User: Which surface of this DUF3231 family protein from Mesobacillus does the nanobody cover?

Target: MDMENNHVHIKLTTAEIATLWRTYIQNTAVRCFYKYFLQYLQDEEIKSIIKETVVLVETVIGKVETIFEKENFPIPKGFSDKDIDLSAPALYTDLFALSFLYRGGQVIIPQYANTLSRVTRIDIYNFYGVFKQ

Starting binder: EVQLVESGGGLVQAGGSLRLSCAASGSIASSDSLRWYRQAPGKQRELVASINWLDITEYVDSVKGRFTISRDNAENTLYLQMNSLKPEDTAVYYCWDLDSDNDNKRYWGQGTQVTVSS

The predicted pose of the binder on its target:
Amino acid sequence: MDMENNHVHIKLTTAEIATLWRTYIQNTAVRCFYKYFLQYLQDEEIKSIIKETVVLVETVIGKVETIFEKENFPIPKGFSDKDIDLSAPALYTDLFALSFLYRGGQVIIPQYANTLSRVTRIDIYNFYGVFKQ
Amino acid sequence: EVQLVESGGGLVQAGGSLRLSCAASGSIASSDSLRWYRQAPGKQRELVASINWLDITEYVDSVKGRFTISRDNAENTLYLQMNSLKPEDTAVYYCWDLDSDNDNKRYWGQGTQVTVSS
């Protein structure tokens, strides 16, 4: 961004770092659940919705990784395939998997909105502002 | 330990093409995201392109339509096809991976120089 090249680089605040860490942890955990759901779900419409959501989750994870890389901060351990057995038999119904996705959105959207009051860098503000919708 | 080795850089005239390769010591099929970064002299290293485990790609705006990231899981290799090269593409290009088996420790290749002359 040309503005960054014309101004002193503004470091992430402690609050911004904490929020990005939370976002990364939450999304890597959710990714594990969605990878598991995709192994056993039978309803093709529910599967399609989960796949679309996984795309969004991966986009969020990737953007946080890009931010931390640019700022030379360690990328958190998060959750990975080591934390789940993807071959486990189905523990949840297809409707539960859909409800899990819906309820997750109800929790995350207010969290991101609340974060906007605590961030000062415009790129971090815009990142979380996208998810208000 | 993940080892990443870039190749395919060199000197090319503006408008030309190069194909970069990144050979990995571990299986890239299990990587959640693989990336190319570049660093021009006196500038911060910047993301160029990424490809995830769903084969979804993203590009920085300045290379969109000109560069293509791809992977070959059988050859354990990440590629960057660079077309319509411009002098501003001159940089050292690095591949990047996270080792989820080692606490998300990041790994960089050694870099390969791309120089685009007018």

Advisor: It covers a helical face, including target Arg31, Lys35 and the stretch from Val54 to Glu69, plus the loop around Ile75 and Lys77. Numbering is sequential along each chain, with no antibody scheme. All structures and binding changes here are computed, not measured in the lab.

User: Is the mutant with D103I, N104I and R106E better, worse or tied?

Advisor: Far worse, by prediction. In the binder's CDR3, Asp103 pairs with target Lys77, Asn104 hydrogen-bonds to target Tyr24 and the loop backbone, and Arg106 pairs with target Glu69. The edits remove those polar groups and may set acid against acid, but no reliable pose emerges to apportion blame.

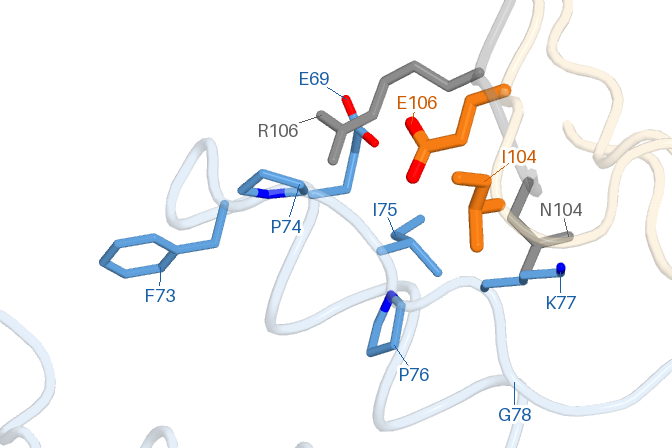
N104I and R106E overlaid on the earlier pose near target Glu69 and Lys77, with old side chains gray, new ones orange and target residues blue. The close-ups each come from a single predicted structure, whose polar contacts are dashed; some don't hold up in repeat predictions, and the text doesn't count them.

User: Are D32E, D101E and D103R positive, negative or null for affinity?

Advisor: Most likely strongly negative, as modelled. Binder Asp32, in CDR1, forms salt bridges with target Arg31 and Lys35, while Asp101's backbone bonds to target Lys82. Arginine at 103 could repel target Lys77, though the mutant's placement is too uncertain to tell.

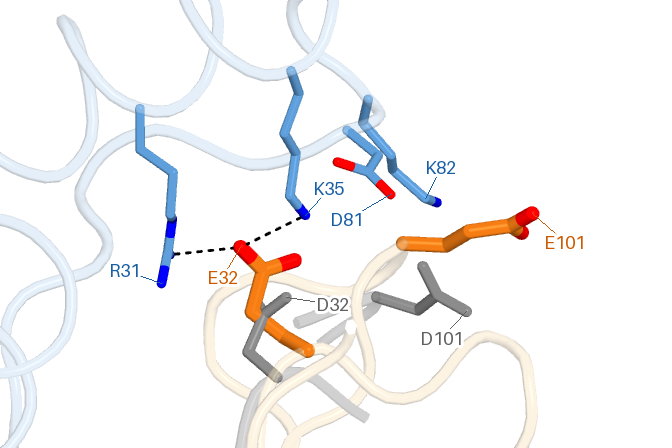
D32E and D101E with target Arg31, Lys35, Asp81 and Lys82.

User: How do W96R and L98H alter recognition?

Advisor: Predicted recognition worsens sharply. These CDR3 residues both rest on target Ile75, and Trp96 also hydrogen-bonds to target Glu69. No dependable pose forms, perhaps because polar replacements cover isoleucine poorly.

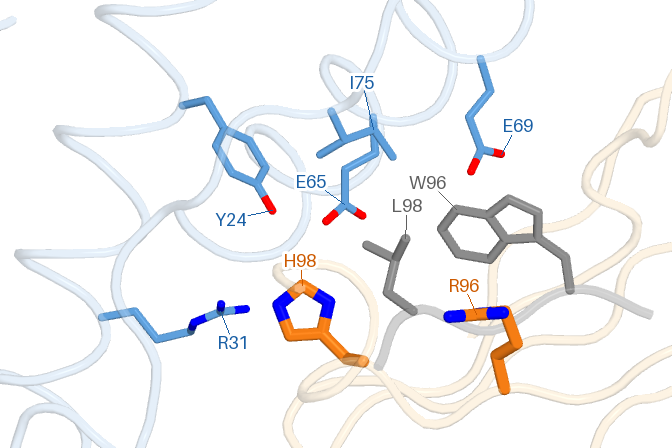
W96R and L98H with target Glu65, Glu69 and Ile75.

User: Better, worse or tied for N104G alone?

Advisor: Far worse in the prediction, with no settled pose. Glycine has no side chain to reach target Tyr24 or the backbone of Pro76 and Lys77, and it may also loosen CDR3.

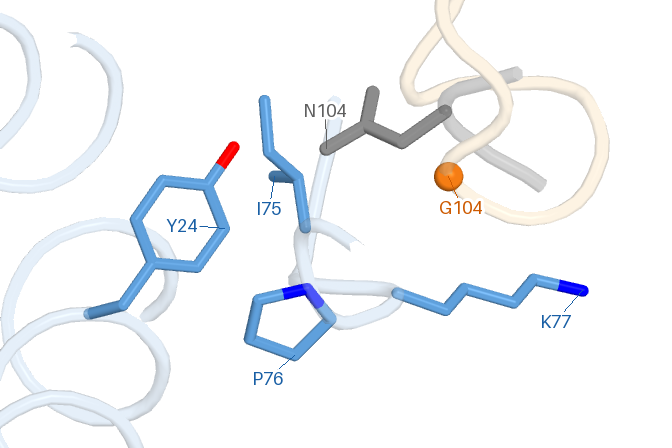
N104G with target Tyr24, Pro76 and Lys77.

User: How does L98I rate for affinity?

Advisor: Strongly negative, the model suggests, and docking becomes uncertain. Binder Leu98 lies against target Glu65 and Ile75. Isoleucine is similarly hydrophobic but branches nearer the backbone, so shape probably matters here.

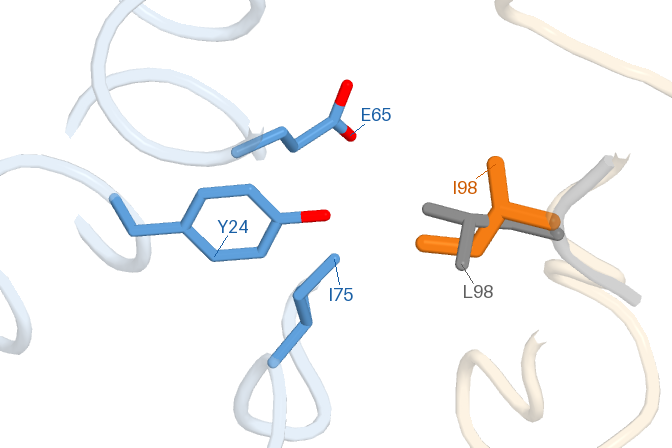
L98I with target Glu65 and Ile75.

User: What does N104A do to recognition?

Advisor: It is expected to worsen greatly, again without a trustworthy pose. Alanine is less flexible than glycine yet also fails, which points to the lost reach toward target Tyr24 and the loop.

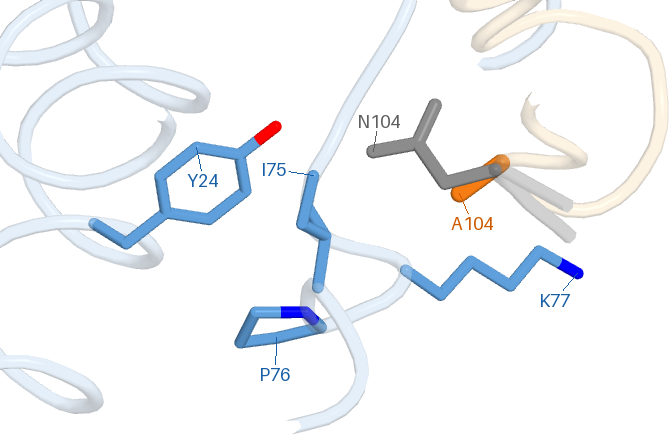
N104A with target Tyr24, Pro76 and Lys77.

User: How would you tag N104D with R106K?

Advisor: Predicted far worse, with no clear placement. Aspartate cannot donate hydrogen bonds as binder Asn104 does. Lysine keeps Arg106's charge but may not bridge target Glu69 and the Phe73 backbone. Either edit could be responsible.

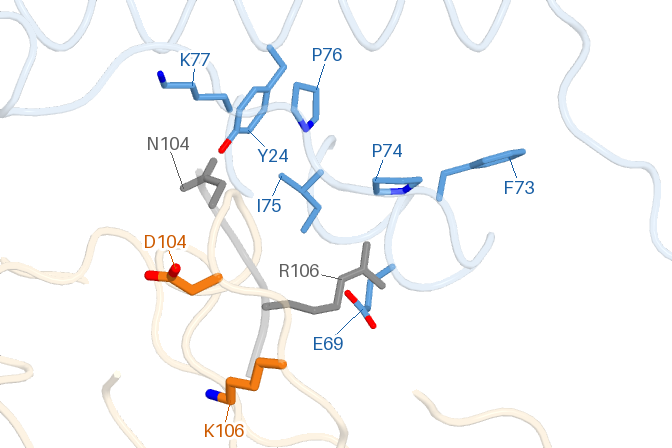
N104D and R106K overlaid on the earlier pose near target Tyr24, Glu69 and Phe73.

User: Positive, negative or null for R35H, L98H and D103W?

Advisor: Heavily negative for predicted affinity. Binder Arg35, in CDR1, bonds to target Glu65, Thr66 and the Gly62 backbone, a span histidine probably cannot cover. The contacts with target Ile75 and Lys77 are also at risk, and no convincing pose remains.

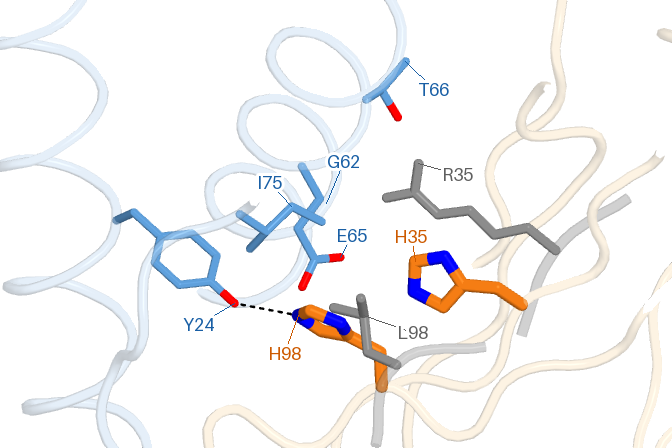
R35H and L98H with target Gly62, Glu65, Thr66 and Ile75.

User: How does recognition respond to R35H with D101F?

Advisor: It falls steeply in the model, which cannot place this mutant confidently. Binder Asp101 bonds to target Lys82 through its backbone, which phenylalanine retains, so losing Arg35 is the more obvious suspect, though unproven.

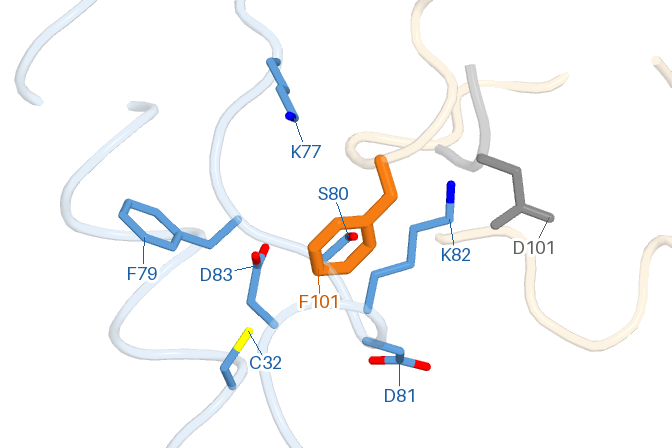
D101F overlaid on the earlier pose near target Asp81 and Lys82.

User: Where do W96N and N104M fall?

Advisor: Far worse, as computed, with the pose unresolved. Asparagine lacks the broad ring covering target Ile75, and methionine cannot reproduce binder Asn104's hydrogen bonds. Their effects cannot be separated.

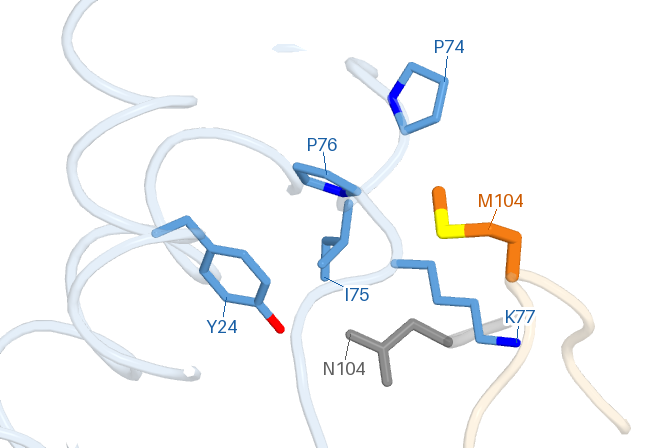
N104M with target Tyr24, Pro76 and Lys77.

User: What is the affinity verdict on R35Y and L98N?

Advisor: Most likely very negative, since the prediction drops and offers no firm pose. Tyrosine gives up the salt bridge to target Glu65, while asparagine probably suits target Ile75 less than leucine does.

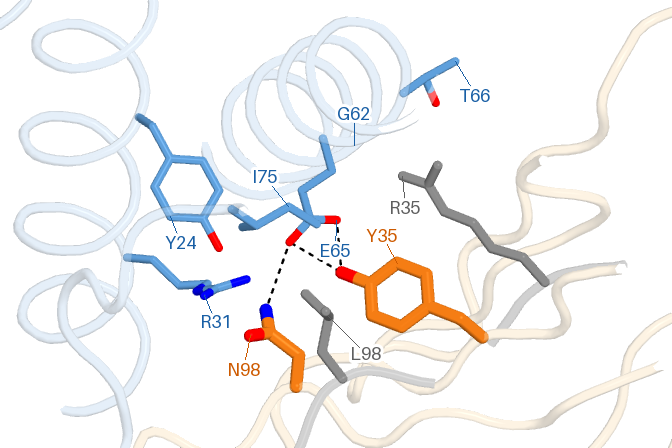
R35Y and L98N with target Glu65, Thr66 and Ile75.

User: How do R35N, D103E and R106I change recognition?

Advisor: Modelled recognition is much poorer, and the docking is unreliable. Glutamate could still pair with target Lys77, but the arginines facing target Glu65 and Glu69 are gone, a plausible cause. The starting binder remains the working design.

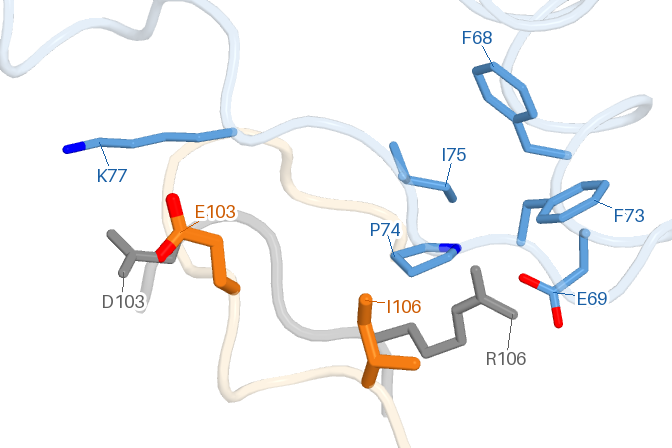
D103E and R106I overlaid on the earlier pose near target Glu69 and Lys77.

User: Better, worse or tied for D32N, L54F and I56L?

Advisor: Better by prediction, and this becomes the working design. In CDR2, binder Leu54 only grazes target Val54 and Val55, whereas Phe54 packs against both and Lys51. Leu56 keeps the contact with target Val55. Binder Asn32 gives up its salt bridges but removes a negative charge near target Glu58, which gains a hydrogen bond from binder Asn52. Fuller packing and reduced repulsion may both help.

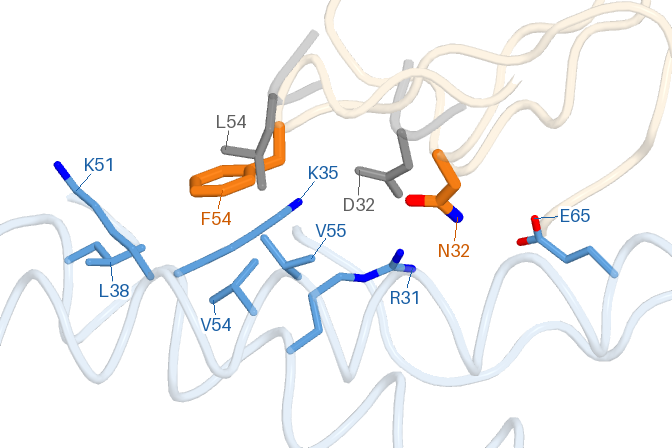
D32N and L54F with target Arg31, Lys35, Lys51, Val54 and Val55.

User: How do R35H, N52D and F54R rate for affinity?

Advisor: Negative, the prediction indicates, so they are dropped. The binder shifts pose: His35 finds no stable partner, Asp52 meets target Val130, and Arg54 meets target Leu56 and Val130. Charges may suit the original site poorly, with Asp52 facing target Glu58 and Arg54 facing valines.

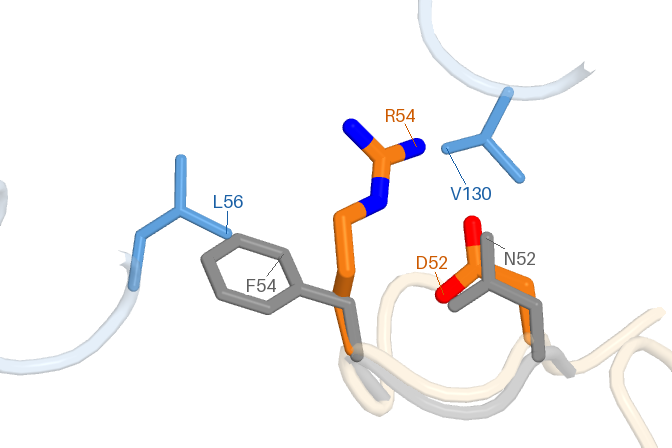
N52D and F54R with target Leu56 and Val130, the earlier binder laid onto the mutant's pose.

User: What happens to recognition with N104Y and R106M?

Advisor: Predicted recognition improves, and both edits join the working design. Binder Tyr104 trades asparagine's hydrogen bonds for packing against target Tyr24, Thr28 and Lys77 through Phe79, plus a bond to the Phe79 backbone. Met106 loses the Glu69 salt bridge and just brushes target Ile75. Binder Trp96 also loses contacts, and Asp103 its salt bridge, so the ring's broad fit may be outweighing several losses.

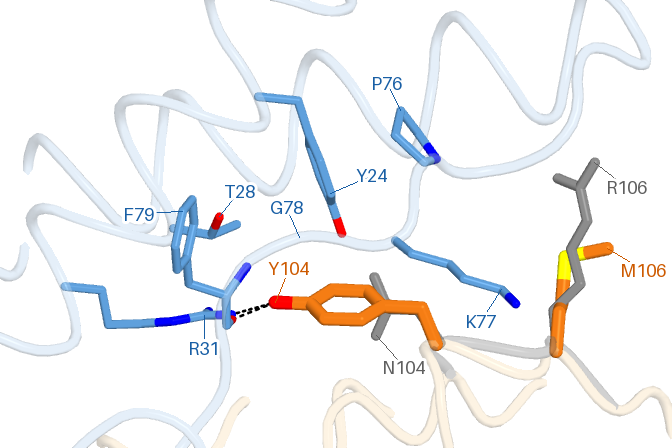
N104Y and R106M with target Tyr24, Thr28, Lys77 and Phe79.

User: And your tag for M106R?

Advisor: Better, as modelled, so it is kept. Arginine restores its salt bridge to target Glu69, and binder Trp96 packs there too, although framework Tyr37 and Arg45 lose their contacts with that glutamate. With this reversal, N104Y stands as a predicted gain on its own.

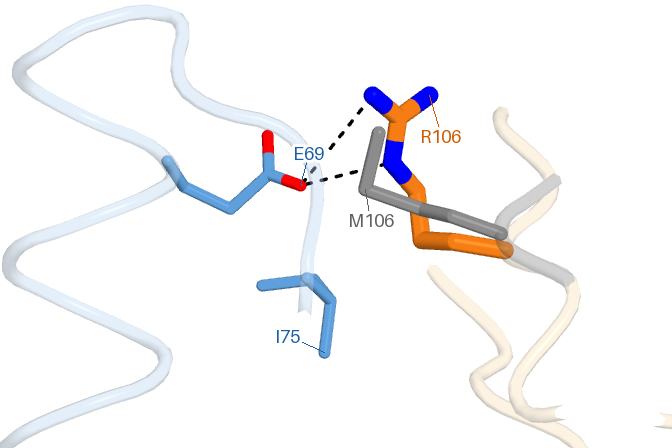
M106R with target Glu69 and Ile75.

User: Which design is best overall, and what does this target want?

Advisor: The last working design, carrying D32N, L54F, I56L and N104Y, is predicted to be far better than the start, with moderate confidence in its interface.

Final binder: EVQLVESGGGLVQAGGSLRLSCAASGSIASSNSLRWYRQAPGKQRELVASINWFDLTEYVDSVKGRFTISRDNAENTLYLQMNSLKPEDTAVYYCWDLDSDNDYKRYWGQGTQVTVSS

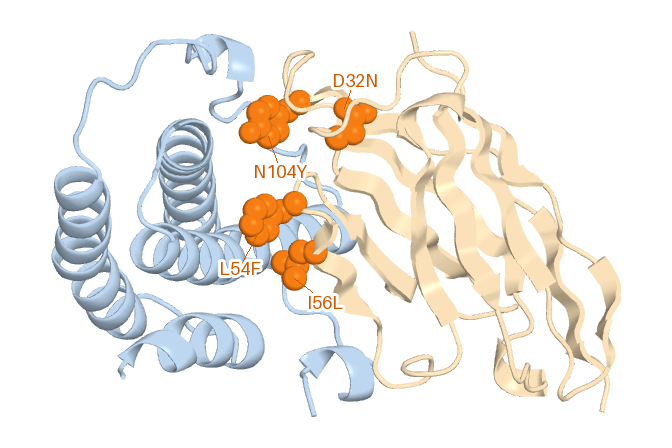
The whole final complex, target pale blue and binder pale orange, with side chains that differ from the start as orange spheres.

The predictions favor binder arginines at 35 and 106, facing target Glu65 and Glu69, with Trp96 against those glutamates and Leu98 on target Ile75. At binder 104 they favor tyrosine, spanning target Tyr24 and the loop. In CDR2 they favor Asn52 and Trp53 bonding to target Glu58, and hydrophobic Phe54 and Leu56 over the target's valines, though these last two edits are only assessed together with D32N.

They disfavor glycine or alanine at binder 104, isoleucine at 98 and methionine at 106. Evidence from combined edits also argues, less firmly, against replacing binder Arg35 or Trp96, or adding charges at 52 and 54.